User: The target is a globin-sensor domain-containing protein from Paenibacillaceae.

Target sequence: MPKLRNSTIKKHLNNLTKEELEAEVLNLAKKYPIIQEHYFSVLFPDQVEVLSKYKKIIEKEFGYRKGEILRYPIIKKAIKDFSNVSNNKEQIAEIMVFTVECGVDFTLSFGDIGQKFYHTIASIYEQALKHIVDNQLEEKFVDRCNKLMQRSLNIGWGFGFDMIDLYSVYLGHMDEEDLE

Starting minibinder: SLRSLFRKYLRILERFYRYFPQNDRESIERRLDRIERQASRSEDPDRAFLRAAKRLVRIVRIVAEAYQ

In silico complex, binder last:
């Protein structure tokens, strides 16, 4: 399917009055939940209702599993969609850290999942750490990130090595008093 | 040489293997291989290898303690 160019869309929009543009945006927000959620997040950036919705999607995927086959695209899409609707950098860090917490809780309960699982969770952990550092959120998240690394050390599949390596690269300066 | 440093550090890491399941031992070996490859591309391969391999040994010791 060919993708519409922004210039083609802009030609249409340039033919609209301000009132017609407002009506078009309002209709899009009524029709498409992600646009509604975007405006909710813009207007009420400190409220957690949209974040809570996406956390529930992620949490359900870890509760709804069929042996070693998790639906990783649904988990990754939930993170991506929330990151697109929200401008709240702390809440974006929150959903990624929460996802890793769900993953670590899951593997501590069921163990011996598979290499793809541990790669996926470590990848999300790295994404979270990068986002935290890029947005100066270290003080808010370092304790949870440290706990995730500590809880991961003896899981196997190289996961403990990945988690301590990642933590050390991004937040290791927070542990200098604890490391000899 | 880089090859002799690799063998030295593999022997050091193998001393920890009794604490690890096979899938962690395999992960340790892949990490040392990666360190060797990355070091071979650096301006000072021996120094790059030593820095990264010493860090790997520290990480492996910490993780081994968690298995105990």
């Amino acid at each position: 399917m060919p993708k519409l160019r922004n210039s083609t869309i802009k030609k249409h929009l340039n033919n609209l009055t301000k009132e017609e543009l407002e009506a078009e945006v309002l209709n899009l927000a009524k029709k498409y939940p992600i646009i509604q959620e975007h405006y909710f997040s813009v207007l009420f950036p400190d409220q957690v209702e949209v974040l809570s919705k996406y956390k529930k999607i992620i949490e359900k995927e870890f509760g709804y599993r069929k042996g070693e086959i998790l639906r990783y695209p649904i988990i990754k899409k939930a993170i991506k969609d929330f990151s697109n609707v929200s401008n709240n950098k702390e809440q974006i860090a929150e959903i990624m850290v929460f996802t890793v917490e769900c993953g670590v809780d899951f593997t501590l309960s069921f163990g011996d999942i598979g290499q793809k699982f541990y790669h996926t969770i470590a990848s999300i952990y790295e994404q979270a750490l990068k986002h935290i550092v890029d947005n100066q959120l270290e003080e808010k998240f370092v304790d949870r990130c440290n706990k995730l690394m500590q809880r991961s050390l003896n899981i196997g599949w190289g996961f403990g090595f990945d988690m301590i390596d990642l933590y050390s690269v991004y937040l290791g300066h927070m542990d200098e008093e604890d490391l000899e | 040489s880089l090859r002799s440093l690799f063998r030295k550090y593999l022997r050091i890491l193998e001393r920890f293997y009794r604490y690890f399941p096979q899938n962690d031992r395999e992960s340790i070996e892949r990490r040392l291989d990666r360190i060797e490859r990355q070091a071979s591309r650096s301006e000072d391969p021996d120094r790059a290898f030593l820095r990264a391999a010493k860090r790997l040994v520290r990480i492996v010791r910490i993780v081994a303690e968690a298995y105990q």

All structures and outcomes here come from computation, with nothing measured experimentally.

In the first round, is the binder's Val63Ala variant predicted to bind worse than the starting design?

Expert: Yes, worse. Val63, in the binder's third helix, rests against target Leu153 and Phe161, whereas alanine reaches only Phe161. Binder Arg31 gains a hydrogen bond, but Ala66 and Tyr67 lose theirs to target Asn154 and Gly156, respectively. Valine's bulk probably helps seat this end of the helix.

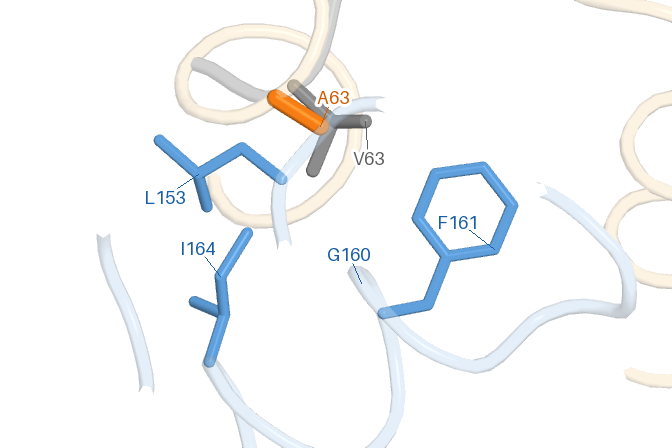
Val63Ala, with the old side chain gray, the new one orange, and target Leu153, Phe161 and Ile164 blue. Each close-up shows one of several predicted models, with close polar atoms joined by dashes; the text follows the consensus of the predictions, so the two can differ.

User: Do Asp24Ala and Arg31Lys together hurt predicted binding?

Expert: Yes, badly, leaving no reliable bound arrangement. In the binder's second helix, Asp24 hydrogen-bonds to the backbone of target Trp157 and Gly158, while Arg31 forms salt bridges with target Asp162 and Asp165. Alanine has no hydrogen-bonding side chain and lysine has less reach than arginine, so either could be responsible.

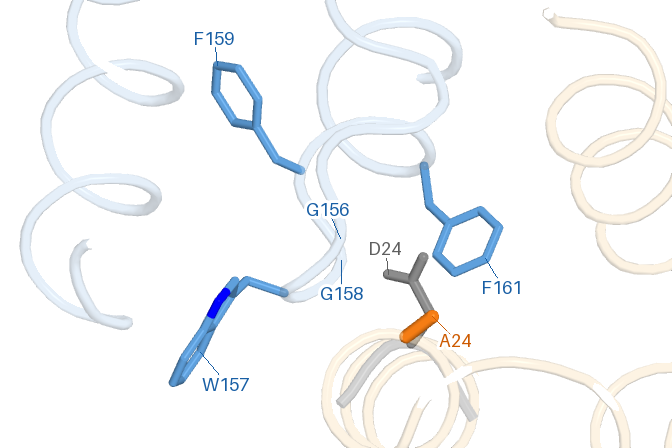
Asp24Ala overlaid on the earlier pose, near target Trp157 and Gly158.

User: With Arg31Lys and Val63Ala, does the modelled binder hold on any differently?

Expert: Yes, its predicted hold is far weaker, and its placement becomes uncertain. Val63Ala alone costs less, which implicates lysine, at least in this pairing. It keeps the charge but may not match how arginine lies against target Phe161 while engaging the neighbouring aspartates.

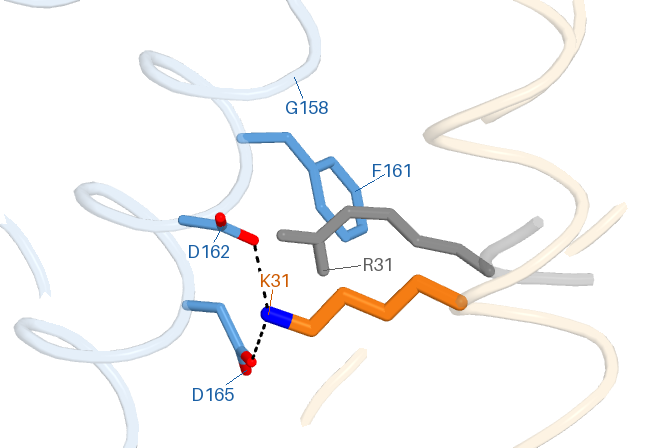
Arg31Lys beside target Phe161, Asp162 and Asp165.

User: Do Ser27Gln and Arg31Met undermine what the best design so far does well?

Expert: Yes, predicted binding falls sharply, with no dependable complex. Both original second-helix residues touch target Phe161. Methionine cannot form salt bridges, and glutamine may crowd the ring, but their effects are not separated.

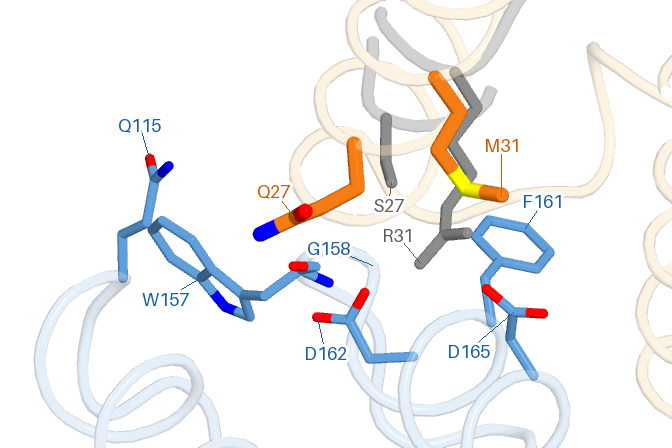
Ser27Gln and Arg31Met on the earlier pose, near target Phe161, Asp162 and Asp165.

User: Does predicted binding survive Arg55Trp and Ala66Pro intact?

Expert: No, it weakens greatly, and the binder cannot be placed reliably. In its third helix, Arg55 pairs with target Asp165, while Ala66 touches target Leu153 and hydrogen-bonds through its backbone to Asn154. Tryptophan removes the charge, and proline may distort the helix.

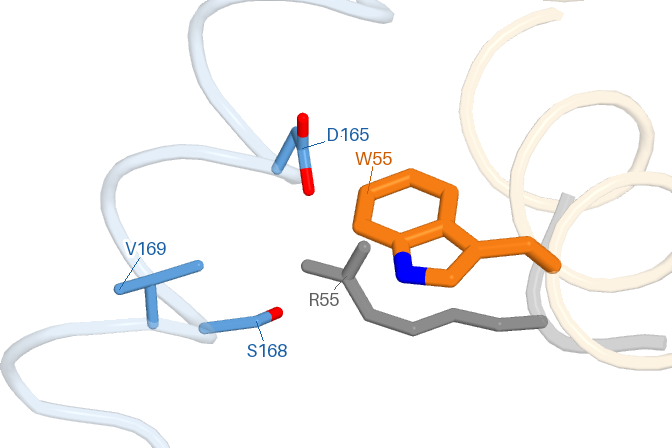
Arg55Trp on the earlier pose, near target Asp165, Ser168 and Val169.

User: Any binding benefit from Asp24Tyr with Arg30Lys?

Expert: None. The pair is a large predicted liability, with no clear docking position. Binder Arg30 has no stable target contact, so suspicion falls on replacing Asp24, whose small carboxylate suits the backbone of target Trp157 and Gly158, with a bulky ring.

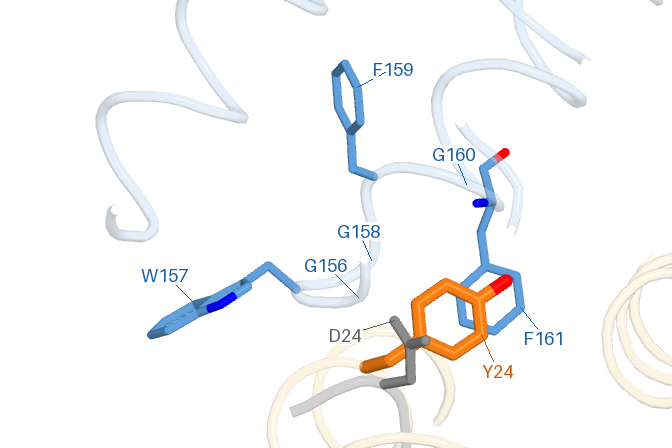
Asp24Tyr on the earlier pose, near target Gly156, Trp157 and Gly158.

User: Is the variant with Asn23Phe and Val63Phe predicted to bind worse than the best design so far?

Expert: Yes, far worse, and its bound structure is unresolved. Binder Asn23 hydrogen-bonds to the backbone of target Trp157, which a phenylalanine side chain cannot do. At binder position 63, a ring may overfill the space beside target Leu153 and Phe161.

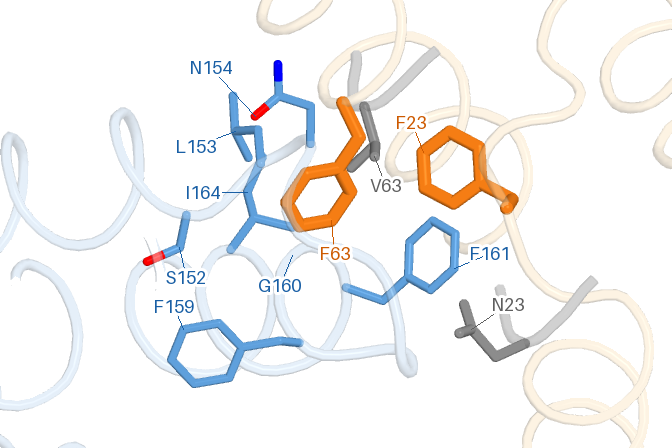
Asn23Phe and Val63Phe on the earlier pose, with target Leu153, Phe161 and Ile164.

User: Does Val60Glu hurt binding in the predictions?

Expert: Yes, severely. Val60, in the binder's third helix, sits against target Phe161, and with glutamate no trustworthy complex emerges. Burying a negative charge against that nonpolar ring is the likely cost.

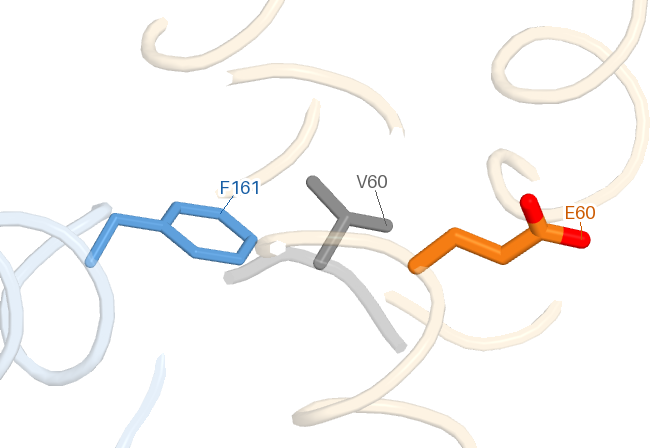
Val60Glu on the earlier pose, beside target Phe161.

User: If we swap in Asn23Pro and Ala66Asp, does the computed hold change?

Expert: Yes, it becomes much weaker, with no settled placement. Proline removes the binder amide that meets target Trp157, while aspartate brings charge beside the target's hydrophobic Leu153. Either substitution could account for the loss.

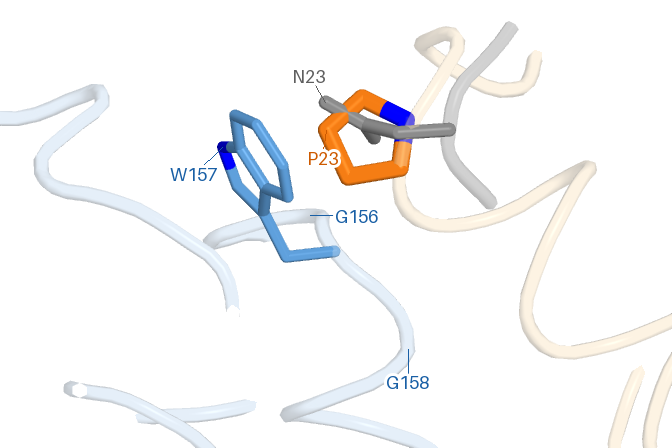
Asn23Pro on the earlier pose, near target Gly156, Trp157 and Gly158.

User: Do Asp24Glu and Tyr67His undermine the modelled interface?

Expert: Yes, heavily, so the new contacts are unknown. Glutamate keeps the charge of binder Asp24 but may be too long for the target loop. Histidine may miss the hydrogen bonds that binder Tyr67 makes to the backbone of target Asn154 and Gly156.

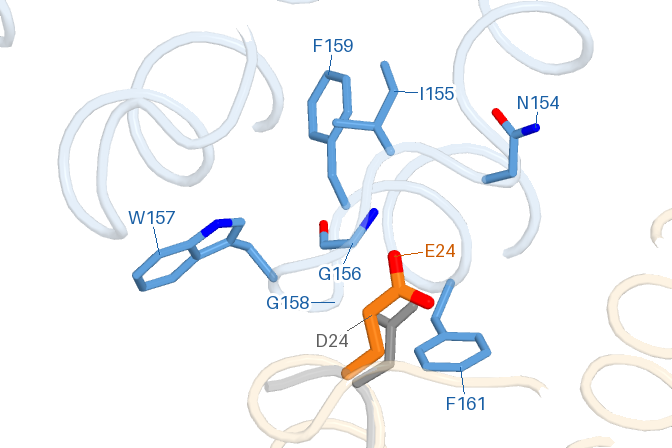
Asp24Glu on the earlier pose, near target Trp157, Gly158 and Phe161.

User: Does predicted binding survive Glu26Asp intact?

Expert: Yes, and it improves, making this the best design so far. Neither residue at this second-helix position touches the target consistently, so the contacts do not explain the gain. Asp26 is carried forward.

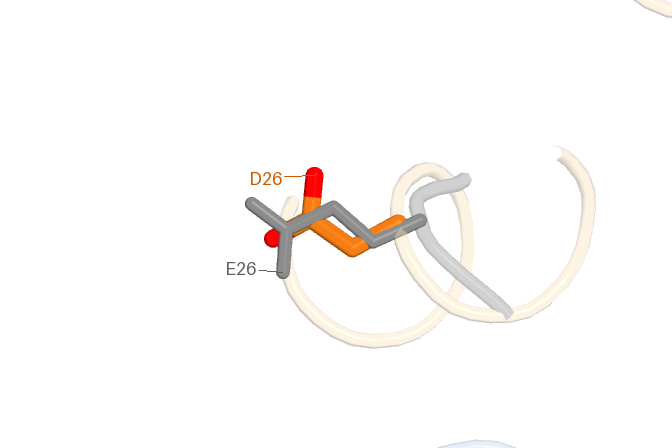
Glu26Asp, with no target residue close enough to draw.

User: Any binding benefit from adding Asn23Gly?

Expert: None. It is a predicted liability, so asparagine stays. Binder Asn23 rests on target Trp157 and hydrogen-bonds to its backbone, whereas glycine only grazes Trp157 and Gly158. Losing that anchor probably matters, and glycine may also loosen the second helix.

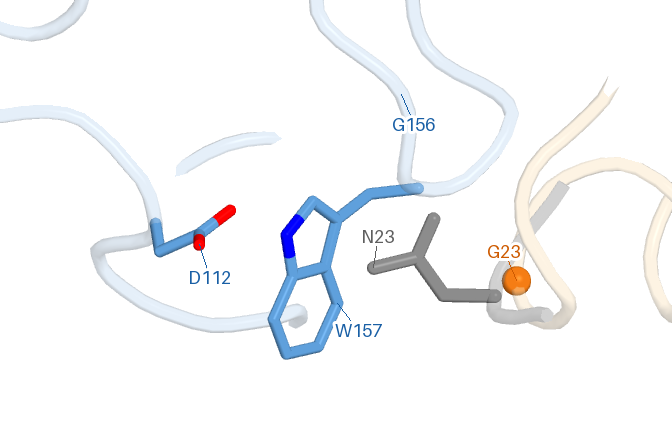
Asn23Gly near target Asp112, Gly156 and Trp157.

User: Is the variant with Arg58Tyr and Ile59Asn expected to bind worse than the best design so far?

Expert: Yes, much worse, with no convincing bound arrangement. In the binder's third helix, Arg58 touches target Leu179, and Ile59 nestles against target Phe161, Ile164 and Asp165. Polar asparagine plausibly suits that largely hydrophobic patch poorly, though tyrosine may contribute.

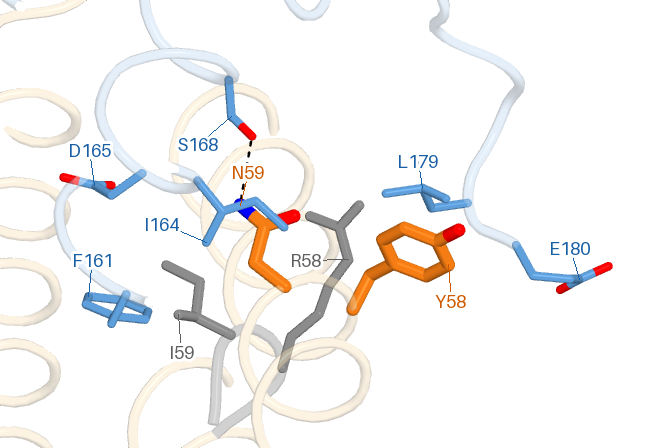
Arg58Tyr and Ile59Asn near target Phe161, Ile164 and Leu179.

User: Do Asn23Thr and Arg30Tyr hurt predicted binding?

Expert: No, they help, and both join Asp26 in the best design so far. Threonine, also small and polar, keeps the packing and backbone hydrogen bond with target Trp157. Binder Arg30 only brushes target Gln115, and tyrosine makes no lasting contact. Elsewhere, binder Arg55 gains a hydrogen bond to target Ser168, and both it and Arg58 now touch target Met174. These contacts may explain the gain, but neither substitution can be credited alone.

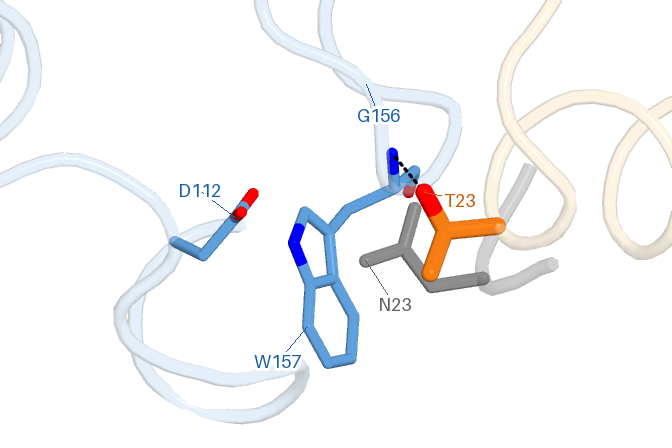
Asn23Thr near target Asp112, Gly156 and Trp157.

User: With Tyr67Arg, does the binder hold on any differently?

Expert: Yes, its predicted hold weakens, so tyrosine stays. Arginine still touches target Asn154 but hydrogen-bonds to the backbone of Leu153 and Ile155 instead of Gly156. The newly gained contacts with target Ser168 and Met174 also disappear, suggesting a shift in the binder's third helix.

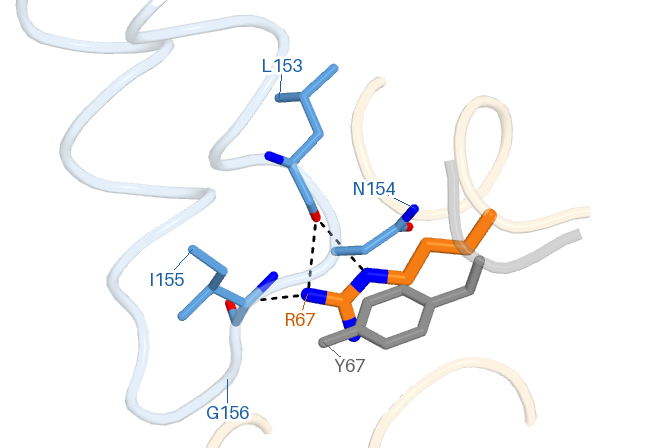
Tyr67Arg beside target Leu153, Asn154, Ile155 and Gly156.

User: Does Val63Ala undermine the best design so far, now that the background has changed?

Expert: Yes, predicted binding drops again. Alanine keeps target Phe161 but loses Leu153, and the hydrogen bonds to Asn154 and Gly156 vanish as before. Binder Ser27 also loses touch with target Phe161. The repeat supports valine's role in seating its neighbours.

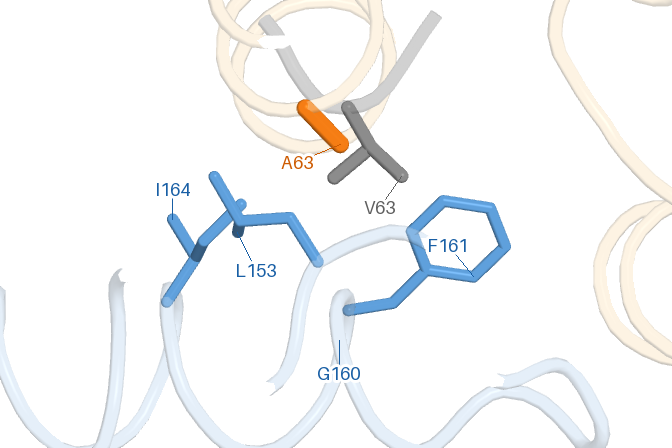
Val63Ala near target Leu153, Phe161 and Ile164.

User: Does predicted binding survive Arg58Leu intact?

Expert: Yes, it is about the same, and Arg58 is retained. Leucine keeps the contact with target Met174 while dropping Leu179, suggesting that neither that lost contact nor a positive charge is essential here.

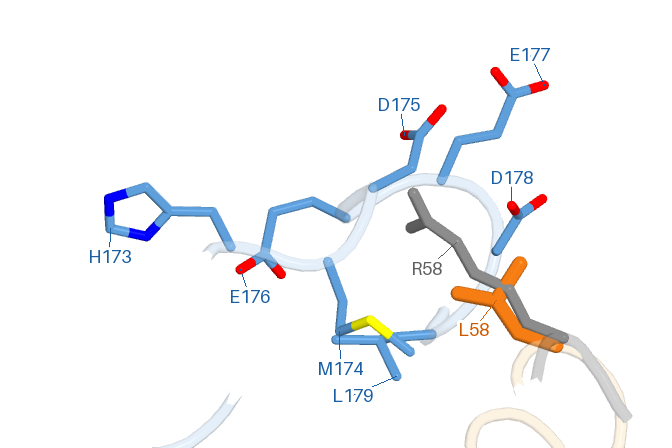
Arg58Leu near target Met174, Asp175 and Leu179.

User: Any binding benefit from Arg55Lys?

Expert: None. It is a major predicted liability and leaves the binder's position uncertain. Binder Arg55 forms a salt bridge with target Asp165, hydrogen-bonds to Ser168 and lies against Met174. Lysine preserves the charge, so arginine's reach and broad hydrogen-bonding group probably matter.

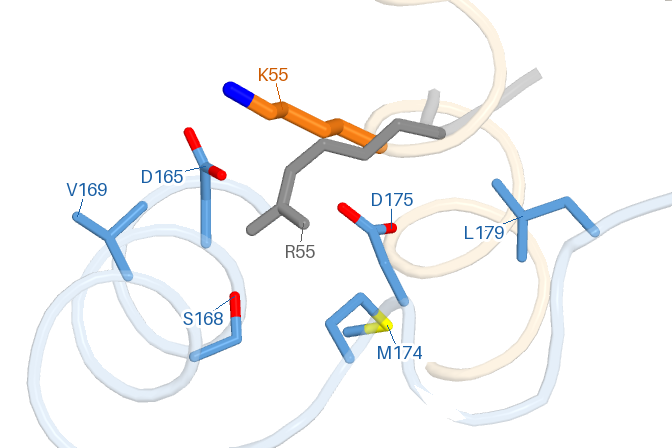
Arg55Lys on the earlier pose, near target Asp165, Ser168 and Met174.

User: Which design comes out best overall?

Expert: The one carrying Asn23Thr, Glu26Asp and Arg30Tyr. It is predicted to bind better than the start, with a confidently modelled interface.

Its sequence: SLRSLFRKYLRILERFYRYFPQTDRDSIEYRLDRIERQASRSEDPDRAFLRAAKRLVRIVRIVAEAYQ

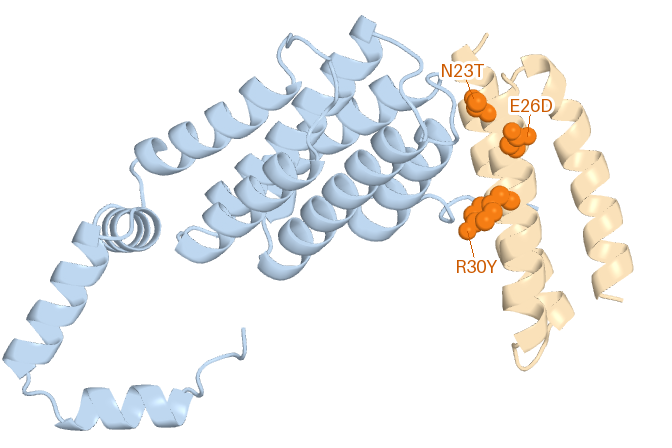
The whole complex, with the target pale blue, the binder pale orange, and Asn23Thr, Glu26Asp and Arg30Tyr as orange spheres.

User: What does this target want from a binder?

Expert: The predictions favor a hydrophobic cradle for target Phe161, extending to Leu153 and Ile164, built from binder Phe20, Ile28, Ile59, Val60, Ile62, Val63 and Ala66. Around it, they favor binder side chains that hydrogen-bond to the target's loop backbone: a small polar residue at 23, aspartate at 24 and tyrosine at 67. Binder arginines at 31 and 55 suit target Asp162 and Asp165. Binder position 58 tolerates leucine, and Asp26 helps without steady contact.

They disfavor charge at binder position 60, alanine at 63, glycine at 23, arginine at 67 and lysine at 55. Binder positions 24, 27, 31, 59 and 66 also look best preserved, although that evidence comes only from paired substitutions.